The surface covered by the binder was mostly helical, with methionines and tyrosines set among glutamines and arginines, and with loops contributing glycines and further tyrosines. It belonged to the putative host cell surface-exposed lipoprotein Ltp-like HTH region domain-containing protein, from the Terrabacteria group.

Target sequence: MLKEAQAELEKKQKEQEASVPVEYKNALKQADSYANRMHMSKQGVYDQLTSEYGGKFTADAAQYAIDNVKSDWNNNALEQAKRYQSMMSMSTSRIYDQLTSQYGGKFTPEEAQYAIDNLGN

The starting minibinder, 88 residues long: EEEEYTEESLKKLIKDFKKEANKKLKKLEGKVDDDYKDDFKMLKKFASNVLKEDFTKEELFEVLNDFIQHNGYLEEIEEEVEEEEEED

Backbone model:
């Protein structure tokens, strides 16, 4: 009974994945790298996926990717805060502004506050 | 405090970070698993193509931020590779 339920779930997931366009799947794979290897914010991932100098994915593919990617967005803000501090010698107040800037990290205020609260750990 | 960065200072910072990113990419080429190759191709393309003569200060700031992220990622890989070389 448990094995049969698991097999049915796996079959359903496989059928759903088969219906997803290749461009959407590729966008999600690249989103995983942007989010989990490069520690970008969710909005930053979207912008990189659609960028002329990035993925050049369609808006629909990029939206699918950010809707499905799994990442610890709070941790991403913290890792980026460490980079601003070490590479640019920014103060805590300036790091918050850089994290939330639409020309910077594009993190939410909550994610930026998490980063500031944990920067000394 | 937008007055802290001028167009000229942003261009200088970008040039320095771009040079560092390209140096790390060249150093690490051939030393990383195939899993990293798509990332490296992406970063090389960005570094080669991103700057235009007519960027606004806001666009330059965005480019600077991108290079900071790229250098951080590459630094982590560089440390990982150096640890492996010390073991051998």
């Amino acid at each position: 009974m448990l094995k049969e339920a698991q097999a049915e779930l796996e079959k359903k997931q496989k059928e759903q994945e088969a219906s997803v366009p290749v461009e959407y799947k590729n966008a999600l794979k690249q989103a995983d790298s942007y989010a989990n290897r490069m520690h970008m914010s969710k909005q930053g991932v979207y912008d990189q996926l659609t960028s002329e100098y990035g993925g050049k994915f369609t808006a629909d593919a990029a939206q699918y990717a950010i809707d499905n990617v799994k990442s610890d967005w709070n941790n991403n803000a913290l890792e980026q805060a460490k980079r601003y501090q070490s590479m640019m010698s920014m103060s805590t107040s300036r790091i918050y502004d850089q994290l939330t800037s639409q020309y910077g990290g594009k993190f939410t205020p909550e994610e930026a506050q998490y980063a500031i609260d944990n920067l000394g750990n | 405090e937008e007055e802290e960065y001028t167009e000229e200072s942003l261009k200088k910072l970008i040039k320095d970070f771009k040079k560092e990113a390209n140096k790390k990419l060249k150093k690490l080429e051939g030393k990383v698993d195939d899993d990293y190759k798509d990332d490296f191709k992406m970063l090389k393309k960005f570094a080669s193509n991103v700057l235009k003569e007519d960027f606004t200060k806001e666009e330059l700031f965005e480019v600077l931020n991108d290079f900071i992220q790229h250098n951080g990622y590459l630094e982590e890989i560089e440390e990982e590779v150096e640890e492996e070389e010390e073991e051998d």

All structures and binding outcomes here were computed, and none was measured. At the start, the binder's second helix ran past target Y34, R37 and Y53, while its third lay across target Y84, M87, M88 and Y103. Each variant was compared with its parent sequence, the best design up to that point.

E1D/M42R changed binder E1, which had no steady target contact, and M42 in helix 2, which rested against target Q30 and Y34. The pair was predicted to benefit binding and became the parent sequence. D1 stayed free, whereas R42 lay against target Y53 and hydrogen-bonded to the G54 backbone. Binder D39 also traded target S33 and R37 for Y34. Arginine's reach and hydrogen-bond donors probably mattered, though the edit was not tested alone.

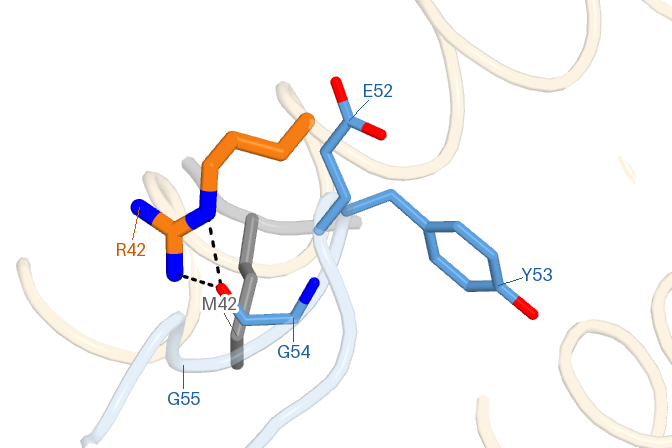
M42R near target Y53 and G54, with the old binder laid onto the new pose, the old side chain gray, the new one orange and target residues blue. Throughout, dashed lines are the polar contacts of just the one model drawn; only those that persist from model to model count as bonds in the text.

F61Y/D66I altered helix 3, where F61 grazed target R94, Q98 and Y103, and D66 touched and hydrogen-bonded to target Y53. In silico, affinity declined sharply relative to the parent sequence. No reliable pose emerged, but isoleucine could not have kept that side-chain hydrogen bond.

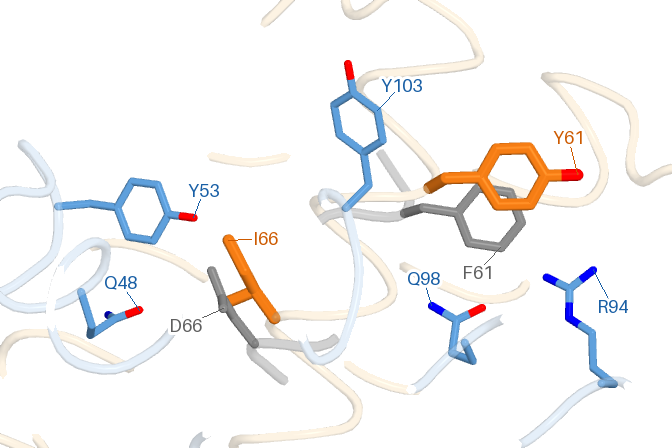
F61Y/D66I laid onto the parent pose, near target Q48, Y53, R94, Q98 and Y103.

N71F/E76D replaced N71, which leaned on target M87, and E76, which formed a salt bridge with target R83 close to E79. This form was modelled as performing far worse than the parent sequence. Neither new residue held a steady contact. Aspartate may have been too short for the bridge, and the ring may have fitted poorly.

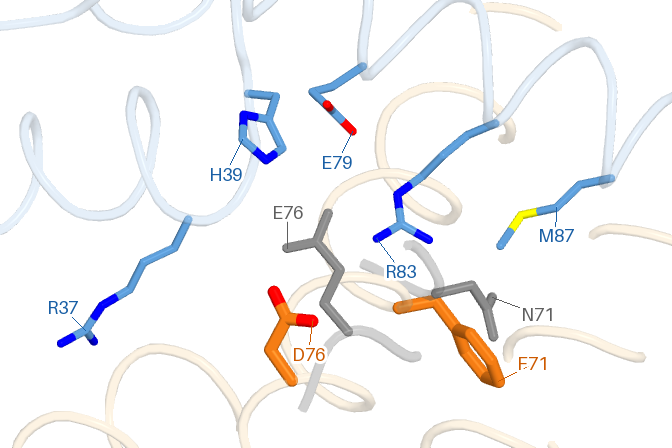
N71F/E76D with target E79, R83 and M87.

In F17L/E62K, F17 of helix 1 had covered target M87 and M88, while E62 had met target Y103 and paired with K106. According to the model, the edits likely diminished binding greatly. L17 lost touch with the methionines, and K62, still against Y103, sat near the like charge of K106. Lost packing and repulsion could both have contributed.

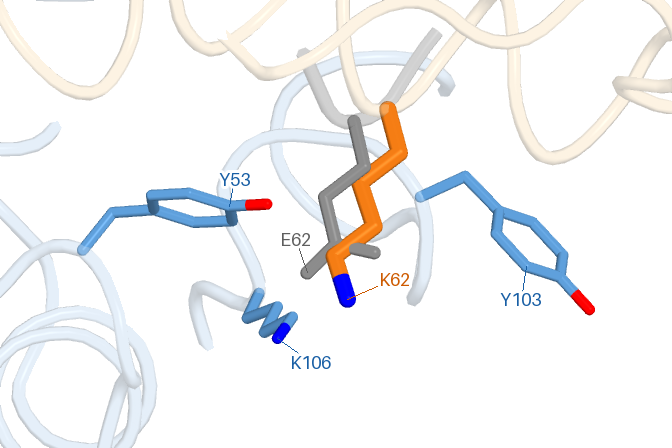
E62K with target Y53, Y103 and K106.

D39N/F46I changed D39, hydrogen-bonded to target Y34, and F46, seated against target Y53. The expected effect on affinity was strongly detrimental. Both new residues kept those partners, but binder L43 and D66 came away from Y53. Swapping a flat ring for a branched side chain may have loosened that region, although the lost charge could also have mattered.

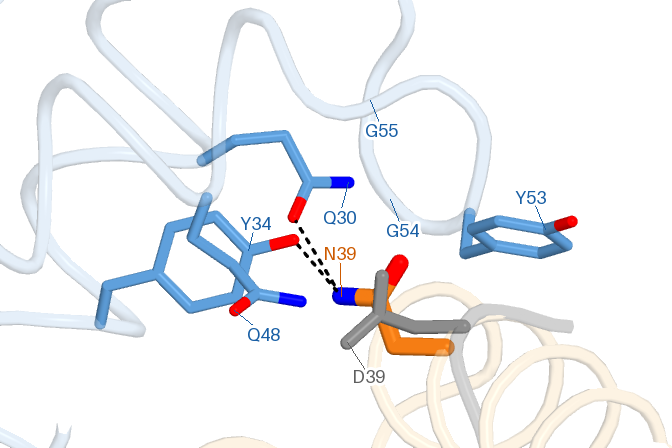
D39N with target Q30, Y34 and Y53.

D39L/R42A put nonpolar side chains where D39 had bonded to target Y34 and R42 had engaged target Y53 and G54. The change seemed to hurt predicted binding badly. The binder could not be placed confidently, plausibly because neither replacement offered side-chain hydrogen bonds.

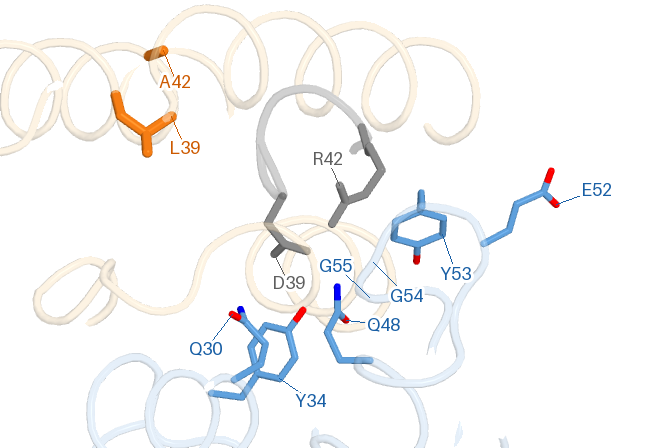
D39L/R42A laid onto the parent pose, near target Y34, Y53 and G54.

D1S/Q69T edited the free first residue and Q69, which touched target M40 from helix 3. The model rated it likely beneficial, and it was carried forward as the parent sequence. S1 only brushed target R94, while T69 nestled against target M38 and M40 and hydrogen-bonded to Q80. Threonine's methyl and hydroxyl seemed suited to this mixed patch, though its share could not be separated from serine's.

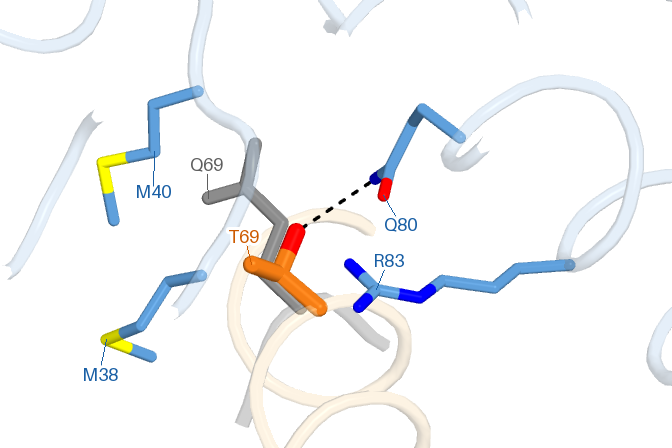
Q69T with target M38, M40, Q80 and R83.

D34E/F46Y lengthened D34, which had no steady target partner, and added a hydroxyl to F46, beside target Y53. Computed affinity fell far below that of the parent sequence. With no dependable pose the cause remained unclear, though the hydroxyl may have been hard to accommodate.

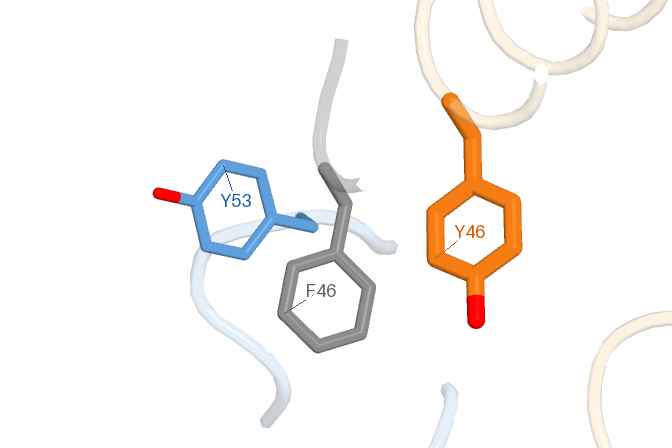
F46Y laid onto the parent pose, beside target Y53.

N65E/I68V changed N65, hydrogen-bonded to target Y84 and the G104 backbone, and I68, which sat against target Y84 and M88. This form performed far worse in the prediction and gave no trustworthy pose. Glutamate lacked the amide's donor and valine offered less packing surface, so either could have been responsible.

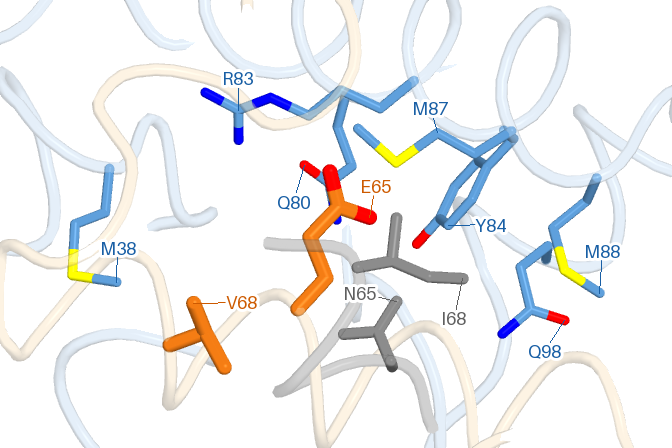
N65E/I68V laid onto the parent pose, near target Y84, M88 and Q98.

F40Y/N65E combined the same edit near target Y84 and G104 with one at F40, which made no lasting target contact. The model suggested greatly diminished binding and left the placement uncertain. Suspicion fell on the shared glutamate, but Y40 might also have disturbed the binder's own fold.

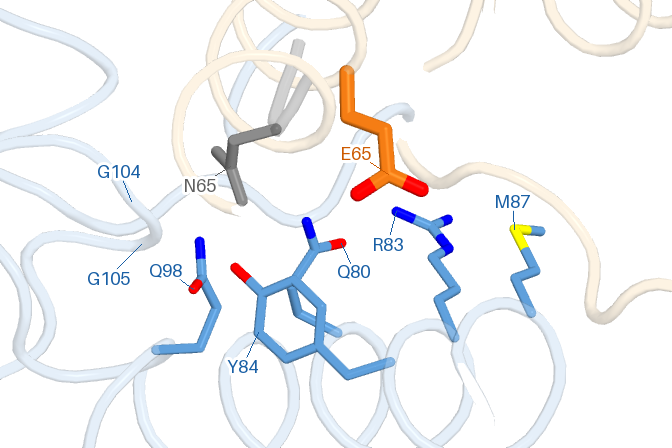
N65E laid onto the parent pose, near target Y84, Q98 and G104.

F61M/N65E again replaced the asparagine facing target Y84 and G104, along with F61, which skimmed target Q98 and Y103. The predicted effect on affinity was detrimental, though less severely. M61 kept those light contacts. E65 hydrogen-bonded to target Q80, Y84 and Q98 but no longer to the G104 backbone, and helix 2 lost some hold on target Y34 and Y53. The new bonds apparently did not compensate.

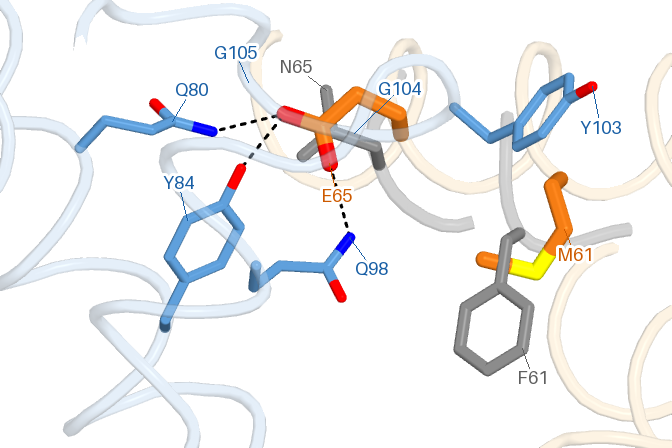
F61M/N65E with target Q80, Y84, Q98, Y103 and G104.

R42H/G72Q replaced R42, lying along target Y53 and G54, and G72, just within reach of target R83 and M87. In the model, the change seemed to hurt considerably. Q72 settled against R83, while H42 retained Y53 but lost G54, perhaps because histidine was too short to reach that backbone.

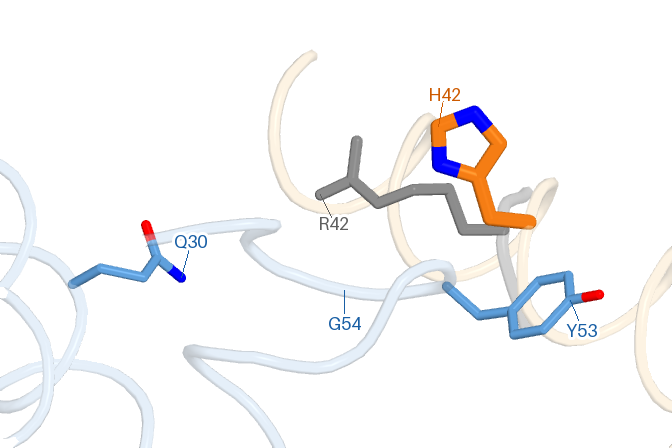
R42H with target Q30, Y53 and G54.

T69R/N71F enlarged T69, among target M38, M40 and Q80, and N71, next to target M87. It was predicted to be highly detrimental relative to the parent sequence. F71 still touched M87. R69 reached the target's G104 backbone but gave up M38 and the hydrogen bond to Q80, and binder D39 lost its bonds to target Q30 and Y34. The added bulk may have shifted the binder.

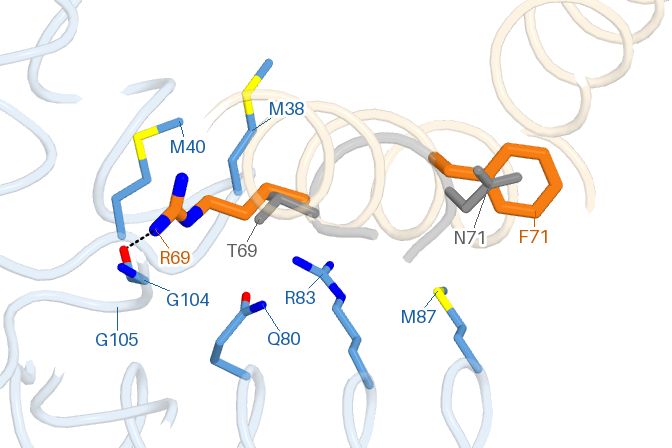
T69R/N71F with target M38, M40, Q80, M87 and G104.

D39N/Y73F altered D39, by now bonded to target Q30 and Y34, and Y73, which lay over target R37 and M38 and hydrogen-bonded to R37. In silico, affinity dropped steeply, and no pose was convincing. Removing the charge, the hydroxyl or both may have weakened these polar contacts.

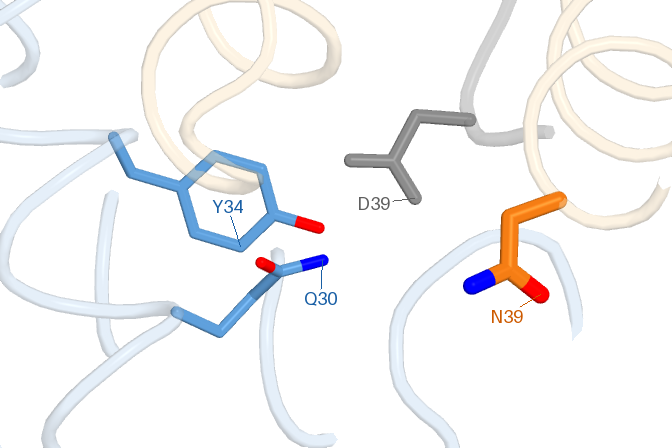
D39N laid onto the parent pose, near target Q30 and Y34.

D39N/E58D repeated the edit facing target Q30 and Y34 and shortened E58, which rested on target Y103. This form was predicted to perform far worse than the parent sequence, without a reliable pose. Every D39N variant had fared badly, suggesting a preference for the carboxylate, although each carried a second edit.

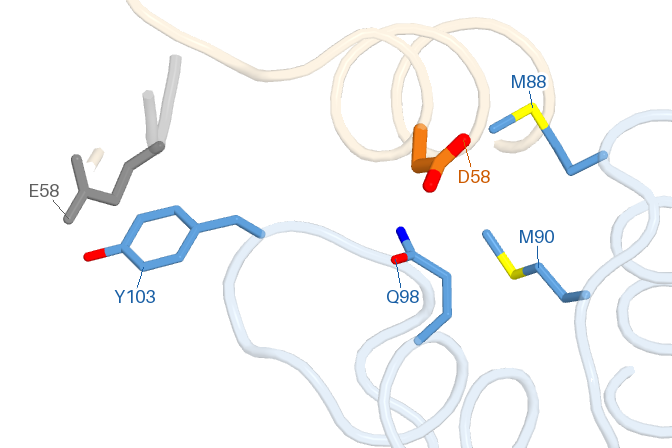
E58D laid onto the parent pose, near target Q98 and Y103.

R42M/E62Q restored methionine where R42 met target Y53 and G54, and neutralized E62, whose backbone bonded to that of target Y103. By the model's account, binding was likely much diminished, and the complex could not be confidently built. Glutamine could in principle have kept a backbone bond, making the loss of arginine the likelier cause.

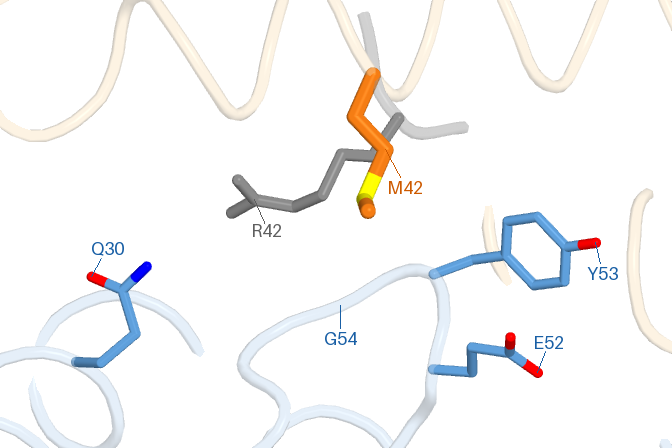
R42M laid onto the parent pose, near target Q30, Y53 and G54.

The best design overall was the D1S/Q69T variant, which differed from the start by E1S/M42R/Q69T. It was predicted to bind better than the start, with a confidently modelled interface.

Final sequence: SEEEYTEESLKKLIKDFKKEANKKLKKLEGKVDDDYKDDFKRLKKFASNVLKEDFTKEELFEVLNDFITHNGYLEEIEEEVEEEEEED

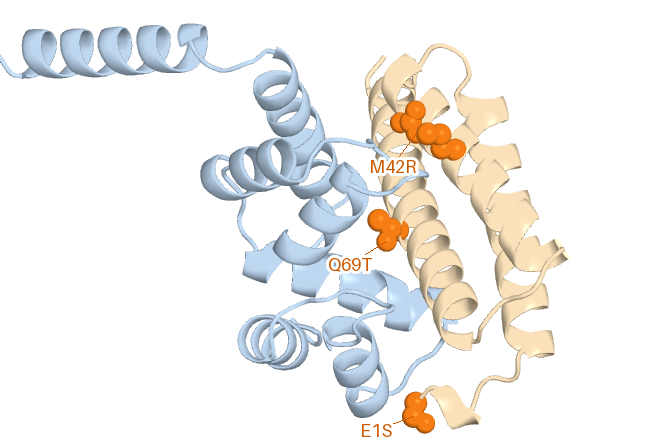
The final complex, with the target pale blue, the binder pale orange and the side chains of E1S/M42R/Q69T as orange spheres.

Because edits came in pairs, the preferences at individual positions remained inferences. On binder helix 2, the predictions favored aspartate at 39 for target Q30 and Y34, a long donor such as arginine at 42 for the target's G54 backbone, and phenylalanine at 46 against target Y53. On helix 3, they favored a neutral amide at 65 for target Y84 and G104, and a compact threonine at 69 among target M38, M40 and Q80. Hydrophobic binder residues F17 and I68 covered the patch around target M88, while binder Y73 and E76 supplied a hydroxyl for target R37 and a long acidic side chain for target R83.

The predictions disfavored variants that shortened these side chains or removed their hydrogen-bonding groups, as well as those with glutamate at 65, lysine at 62, isoleucine at 66, tyrosine at 46 or added bulk at 69 and 71.